The target was the ribonuclease VapC from an unclassified Methanothrix.

Target sequence: MIVIDTSVLIDALHRKEAALRKIRELEMKGETLCTTQINVLELYKGAYSPSKSEAALEKVKKLLKAFVVLTIDEDACDIFGELSPELRRRGEAIGDFDELIASIALANEAAILSGDSHFRRVPGLKAVLL

Starting nanobody, numbered sequentially along the chain: QVQLVESGGGLVQPGGSLRLSCAASGISITLAVAGWYRQAPGKQRELVARSVGDSITNYADSVKGRFTISRDNDKSTVYLQMNSLKPEDTAVYYCNIYTTDPGGREEYDSWGQGTQVTVSS

Predicted complex (target, then binder):
């Protein structure tokens, strides 16, 4: 099970070869392709920036049909409650949204595929960098 | 250097209890993913119990309600309390710890050498 992070999803929307090839490789290995509600929120935010684009939103909706969308459950809440203050204490905070994404991934025993190396600051999270 | 040393295995009668310990040196286990795995002769290694920091735990169905994973971050030690032991629990038990160092520069996927648990009448 692997969570595809927003940076990789944006690259896939723009049909960038590295992202498309990596997602295809993971599918061929039998990985369950996931993303999170937080990643969905980030994609929607993008589709409304600088103003609402119906075409961008439809592309987002079509892309998301290929993924299992993971939600914030009680396990993710418990992990976030431990993870976020500890990262802040270390001066290694990665931002609330990325900490939520990491917490959802950990709650589901998932790795993450991302272009953001900051996910490696999360000690228990297996991060595959694109 | 990272080292994991398991202890607490042994011979016990059915219905008995054992507490396994995994002492880690050279790494912090704070927020680490820790797991206990077991391998019986001629079988594949299987997950028994897993924890993510102090927040969540997961168990194999065959051990739910009987086994408890815990940790002491200050002692860098992970535990497995095994109650109501059955002959089917006979295996070599291995500790695994996955973590990164502060800053995420190095990944550690560390395994101990294992401790034997034998449950026989």
């Amino acid at each position: 099970m692997i969570v595809i992070d927003t940076s990789v999803l944006i690259d896939a929307l723009h049909r960038k070869e590295a992202a498309l090839r990596k997602i295809r490789e993971l599918e061929m290995k039998g990985e369950t392709l996931c993303t999170t509600q937080i990643n969905v929120l980030e994609l929607y935010k993008g589709a409304y920036s600088p103003s609402k684009s119906e075409a961008a939103l439809e592309k987002v909706k079509k892309l998301l049909k290929a993924f299992v969308v993971l939600t914030i459950d009680e396990d993710a809440c418990d992990i976030f409650g431990e993870l976020s203050p500890e990262l802040r204490r270390r001066g290694e905070a990665i931002g609330d949204f990325d900490e939520l994404i990491a917490s959802i991934a950990l709650a589901n025993e998932a790795a993450i595929l991302s272009g953001d190396s900051h996910f490696r600051r999360v000690p228990g999270l297996k991060a595959v960098l694109l | 250097q990272v080292q994991l040393v398991e202890s607490g295995g042994g011979l016990v009668q059915p219905g008995g209890s054992l507490r396994l310990s995994c002492a880690a040196s050279g790494i912090s286990i704070t927020l680490a993913v820790a797991g206990w795995y077991r391998q019986a002769p001629g079988k594949q290694r299987e997950l028994v119990a897993r924890s993510v920091g102090d927040s969540i735990t997961n168990y194999a169905d065959s051990v739910k309600g009987r086994f408890t994973i815990s940790r002491d971050n200050d002692k860098s030690t992970v535990y497995l309390q095994m109650n109501s032991l059955k002959p089917e629990d006979t295996a070599v038990y291995y500790c695994n710890i996955y973590t990164t160092d502060p800053g995420g520069r190095e990944e550690y996927d560390s395994w101990g050498q294992g401790t034997q648990v034998t449950v026989s009448s």

All structures and binding effects described here were computed, and only experiments could confirm them.

## Round 1: T100N

The first substitution, T100N, replaced a CDR3 threonine that hydrogen-bonded to the backbone of target R120. With T100N, the binder appeared in the predictions to bind more tightly. The asparagine hydrogen-bonded to the backbone of target V122, P123 and L125, and also met P123 through packing and a main-chain hydrogen bond. An amide can both donate and accept hydrogen bonds, which probably suited this exposed loop. The variant became the parent sequence, the best design so far and the basis for the next round.

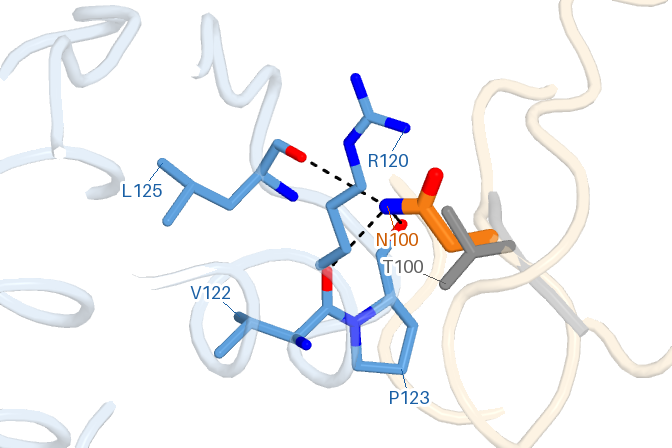
T100N is shown near target R120, V122, P123 and L125, with the old side chain gray, the new one orange and target residues blue. Here and below, any dashes link polar atoms that lie close in one sampled model; a bond that most other predictions lack is treated as absent in the text.

## Round 2: G53T

G53T added a side chain to a CDR2 glycine that only grazed target E82. Introduced into the binder, it severely compromised the predicted affinity. No reliable bound arrangement emerged, suggesting that the site lacked room or needed a backbone shape that favors glycine.

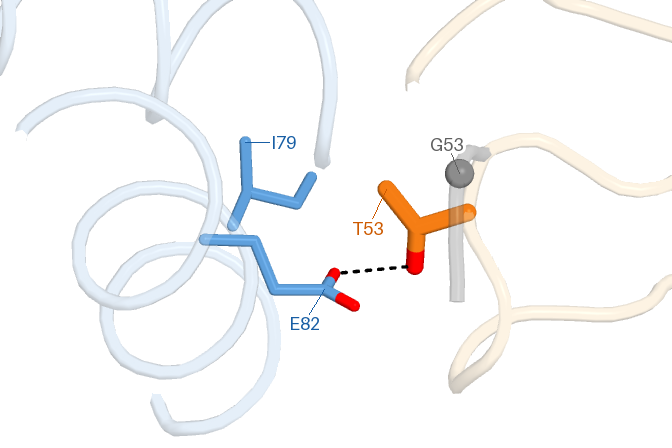
G53T is shown with target I79 and E82.

## Round 3: T30W+G103E

In CDR1, T30 rested against target E86, while in CDR3 the backbone of G103 hydrogen-bonded to target E92. T30W+G103E was predicted to be roughly binding-neutral. The tryptophan spread across target L83, E86, L87, R90 and P123, and binder N58 gained a hydrogen bond to target E109. However, E103 found no lasting partner, binder L31 lost target E86, and binder V52 and S55 lost target I79. Gains and losses may have cancelled, and the parent sequence was kept.

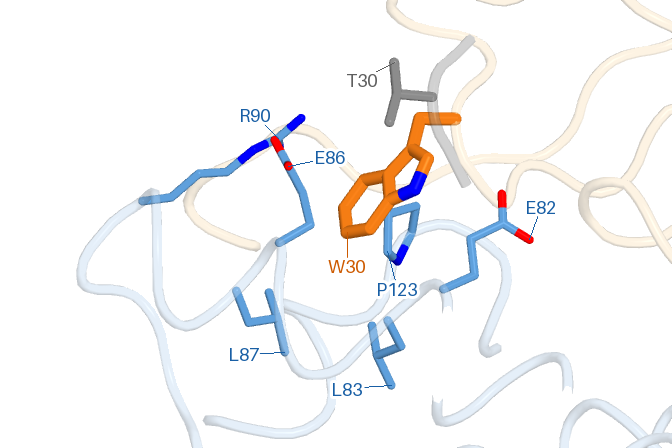
T30W is shown with target L83, E86, L87, R90 and P123.

## Round 4: T30Y+G103L

T30Y+G103L altered the same residues, which contacted target E86 and E92, respectively. With this pair, the binder was predicted to bind far less tightly. The complex could not be modelled with confidence, and neither substitution could be singled out. Bulk alone was an unlikely explanation at position 30, since tryptophan had been accommodated.

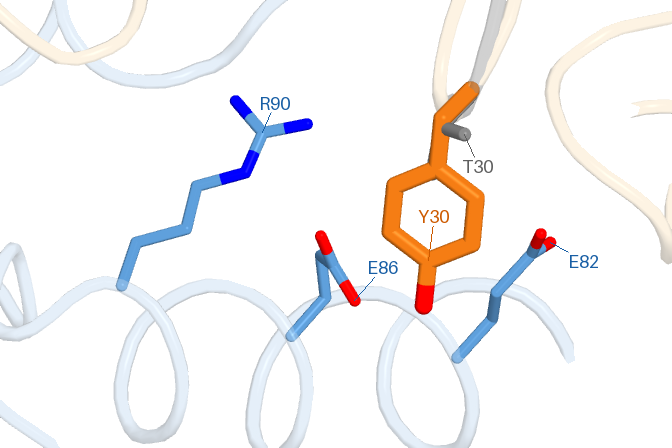
T30Y is overlaid on the parent complex, near target E82, E86 and R90.

## Round 5: I56A+P102E

I56 in CDR2 lay against D75 and I79 on a target helix, and P102 in CDR3 brushed target R90 and E92. Introduced together, I56A+P102E gave an improved predicted affinity. The alanine kept the isoleucine's partners, and the glutamate packed against R90, whose positive charge may have offset repulsion from nearby E92. Binder N58 gained a hydrogen bond to target E109, while binder S55 lost its contact with target I79 and its backbone hydrogen bond to E82. Credit could not be divided between the substitutions, and both entered the parent sequence.

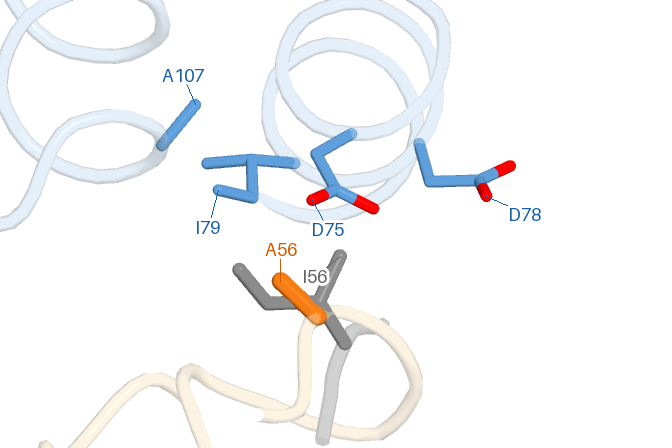
I56A is shown with target D75, D78, I79 and A107.

## Round 6: S55Y+G104Q

S55 in CDR2 sat against target D78, and G104 in CDR3 made only glancing contact with target R120 and R121. S55Y+G104Q was a large loss for predicted binding. Without a dependable model of the complex, the cause remained open, although either larger side chain might have crowded the interface.

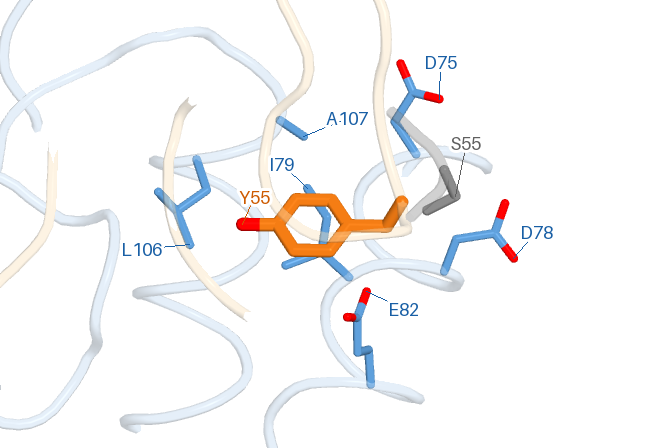
S55Y is overlaid on the parent complex, near target D75, D78, I79 and E82.

## Round 7: L31F

L31F changed a CDR1 leucine nestled among target E82, L83, E86 and P123, with its backbone hydrogen-bonded to that of G124. With L31F, the modelled binder appeared to bind much less tightly. It had no well-defined position on the target, perhaps because a rigid ring could not fit between the helix and loop as leucine had.

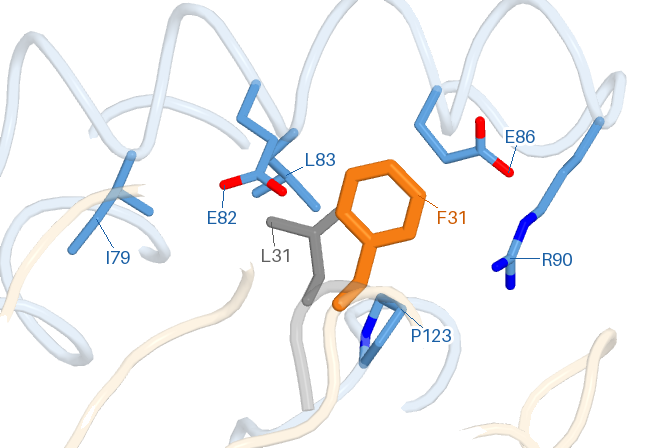
L31F is shown with target E82, L83, E86 and P123.

## Round 8: V33T

V33 in CDR1 packed against target G124. Introduced into the binder, V33T compromised the predicted affinity. The threonine, similar in shape but polar, hydrogen-bonded to the G124 backbone. That bond probably did not repay the cost of stripping water from the hydroxyl group, and valine was retained.

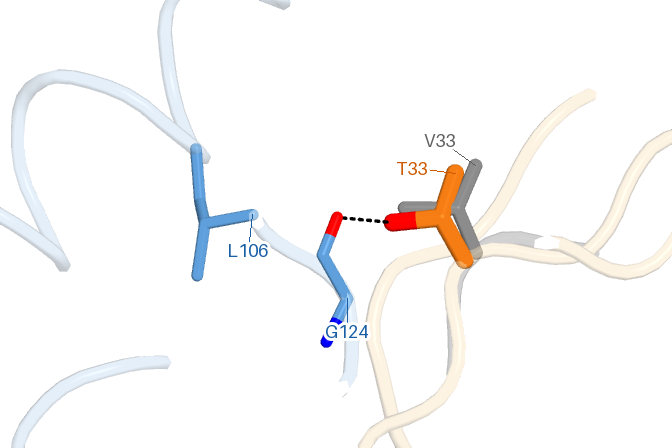
V33T is shown with target L106 and G124.

## Round 9: G53H

G53H placed a ring at the binder glycine that lightly touched target E82. It was a major loss for computed binding. As with threonine, no convincing complex formed, and the similar response to such different side chains pointed to a need for glycine itself.

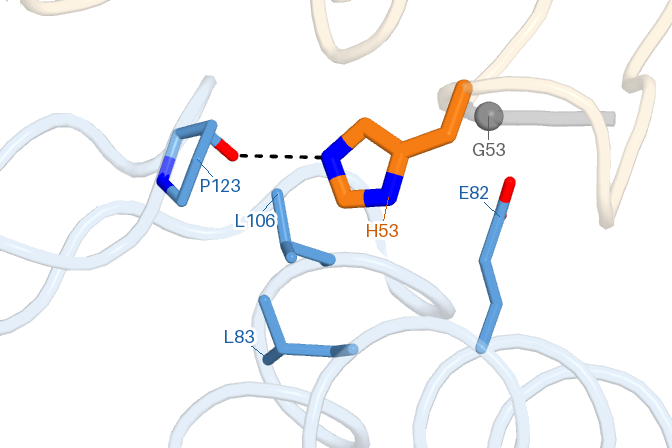
G53H is shown with target E82, L83, L106 and P123.

## Round 10: Y98W

Y98 in CDR3 lay along target G124, L125 and K126. With Y98W, the binder was predicted to bind less tightly. Tryptophan touched the same residues, so the contacts did not explain the decline, and tyrosine stayed.

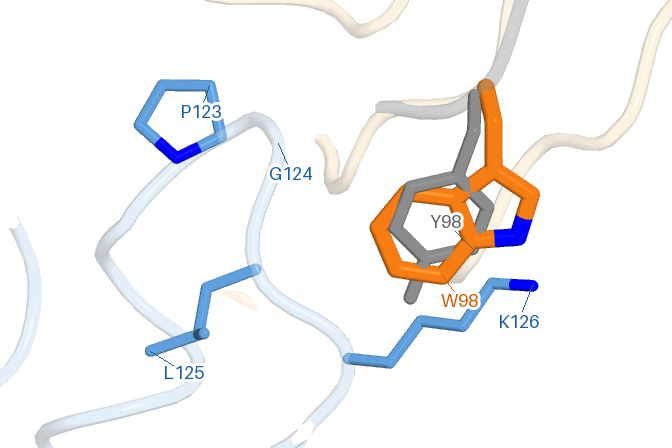
Y98W is shown with target P123, G124, L125 and K126.

## Round 11: V52L

V52 in CDR2 packed against a hydrophobic patch formed by target I79 and L106. Introduced there, V52L sharply reduced the predicted affinity. The binder could no longer be placed reliably. Because leucine is also hydrophobic, its greater length or different branching was the likelier cause.

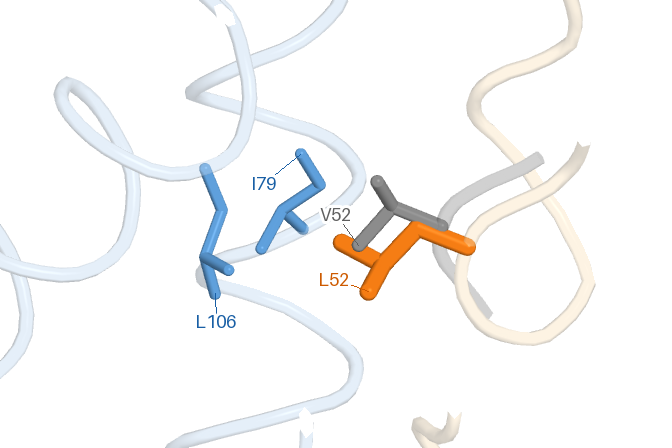
V52L is shown with target I79 and L106.

## Round 12: G53R+N100T

G53R+N100T replaced the binder glycine beside target E82 and reverted the asparagine that bonded to the backbone of target V122, P123 and L125. The pair was a large loss for predicted binding and yielded no trustworthy complex. Both probably contributed, since other replacements of G53 had been damaging alone and threonine had been the poorer residue at position 100.

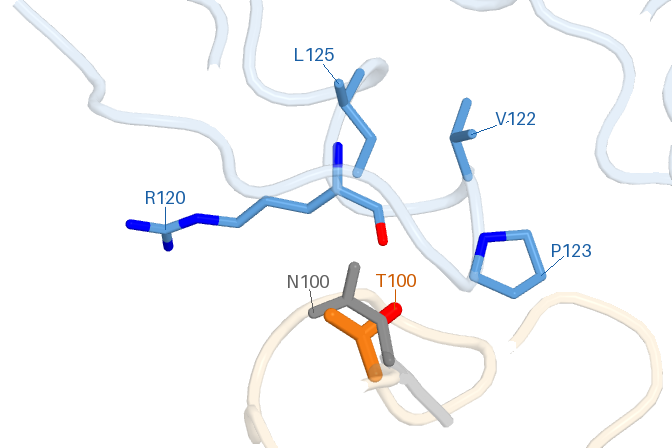
N100T is overlaid on the parent complex, near target R120, V122, P123 and L125.

## Round 13: T99F

T99 in CDR3 hydrogen-bonded to the backbone of target P123. With T99F, the binder appeared to bind less tightly in the model. Phenylalanine merely brushed P123, and although binder S55 gained a hydrogen bond to target E82, this apparently did not compensate for the bond lost at position 99.

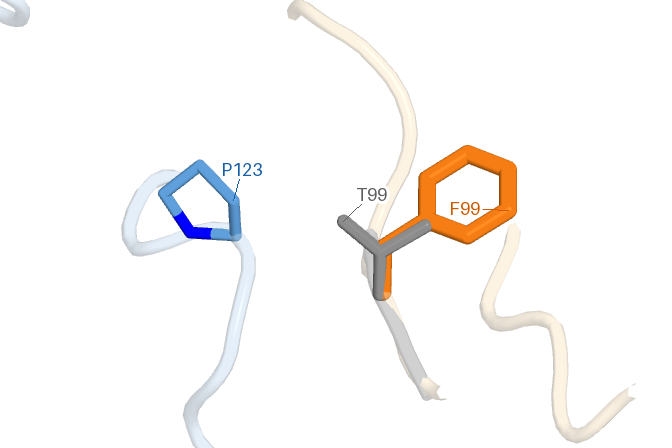
T99F is shown with target P123.

## Round 14: V52W

V52W enlarged the binder valine that rested on target I79 and L106. Introduced into the binder, it gave a greatly compromised predicted affinity. The tryptophan kept those partners, reached target E82 and L83, and hydrogen-bonded to the P123 backbone, while binder S55 bonded to E82. But binder T30 lost target E86, and binder L31 lost both L83 and its backbone bond to G124. The ring seemed to have gained its contacts by displacing CDR1, which, like the leucine result, suggested limited room.

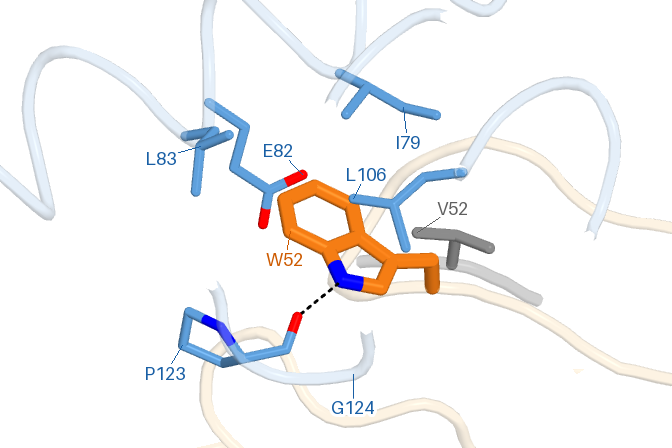
V52W is shown with target I79, E82, L83, L106, P123 and G124.

## Round 15: R50I

R50 in CDR2 packed against target E109 and formed a salt bridge with it. R50I was a severe loss for predicted binding. No credible bound structure was obtained. Isoleucine could offer the carboxylate neither charge nor hydrogen bonds, so the salt bridge had probably been an anchor.

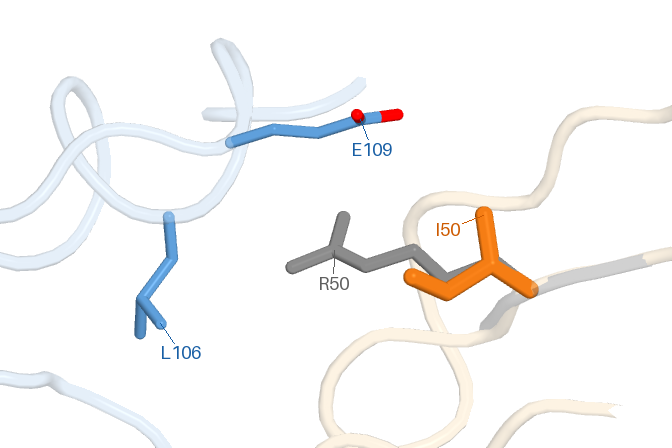
R50I is overlaid on the parent complex, near target L106 and E109.

## Round 16: T30V+L31F

T30V+L31F changed neighboring CDR1 residues, the threonine on target E86 and the leucine among target E82, L83, E86 and P123. With both, the binder was expected to bind far less tightly. Its placement was again uncertain. L31F alone had done the same, so valine provided no rescue, and its own effect remained unknown.

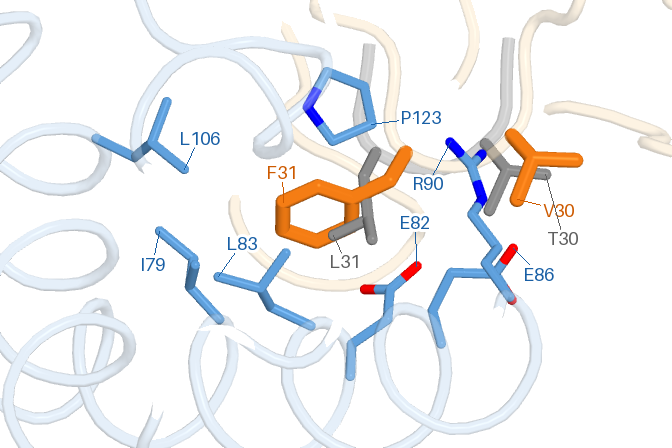
T30V+L31F is shown with target E82, L83, E86 and P123.

## Round 17: N58K

N58 in CDR2 hydrogen-bonded to target E109. Introduced into the binder, N58K improved the predicted affinity. The lysine formed a salt bridge with E109, joining binder R50 at that carboxylate. The added attraction apparently outweighed a lost contact between binder Y98 and target L125, and the substitution was carried forward.

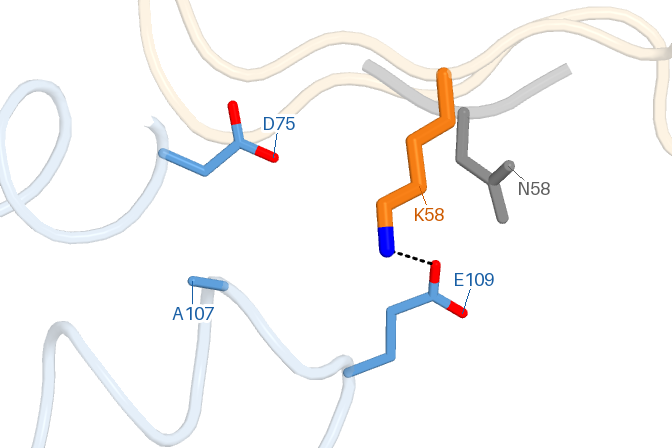
N58K is shown with target D75, A107 and E109.

## The final design and the target's preferences

The best design combined I56A+N58K+T100N+P102E. It was predicted to bind far better than the starting nanobody, with a confidently modelled interface in which binder E102 also formed a salt bridge with target R90.

Final sequence: QVQLVESGGGLVQPGGSLRLSCAASGISITLAVAGWYRQAPGKQRELVARSVGDSATKYADSVKGRFTISRDNDKSTVYLQMNSLKPEDTAVYYCNIYTNDEGGREEYDSWGQGTQVTVSS

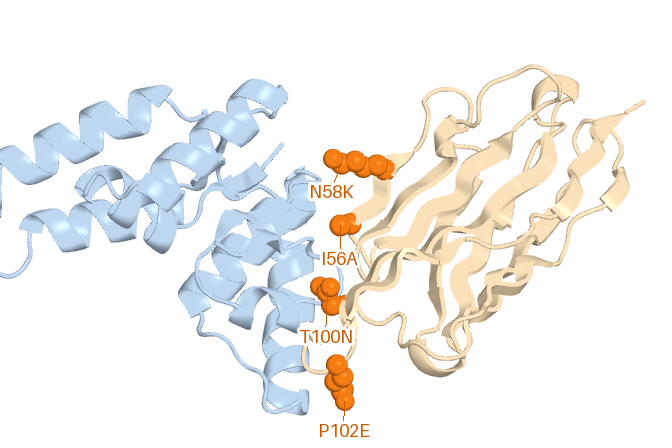
The final complex is shown with the target pale blue, the binder pale orange and the substituted side chains as orange spheres.

The predictions favored positive side chains at binder positions 50 and 58, facing target E109. Along the target loop from V122 to K126, they favored backbone hydrogen bonding by binder T99 and N100, with packing from V33 and Y98. Against the target helices, they favored closely fitted hydrophobic residues: binder L31 by L83, and V52 on I79 and L106. Alanine at 56 and glutamate at 102 were favored as a pair.

The changes to avoid were any of the tested side chains at G53, larger residues at 31, 52, 98 or 99, a polar threonine at 33, and loss of the charge at 50. Overall, the predictions favored matching the target's charges and exposed backbone while preserving the existing hydrophobic fit.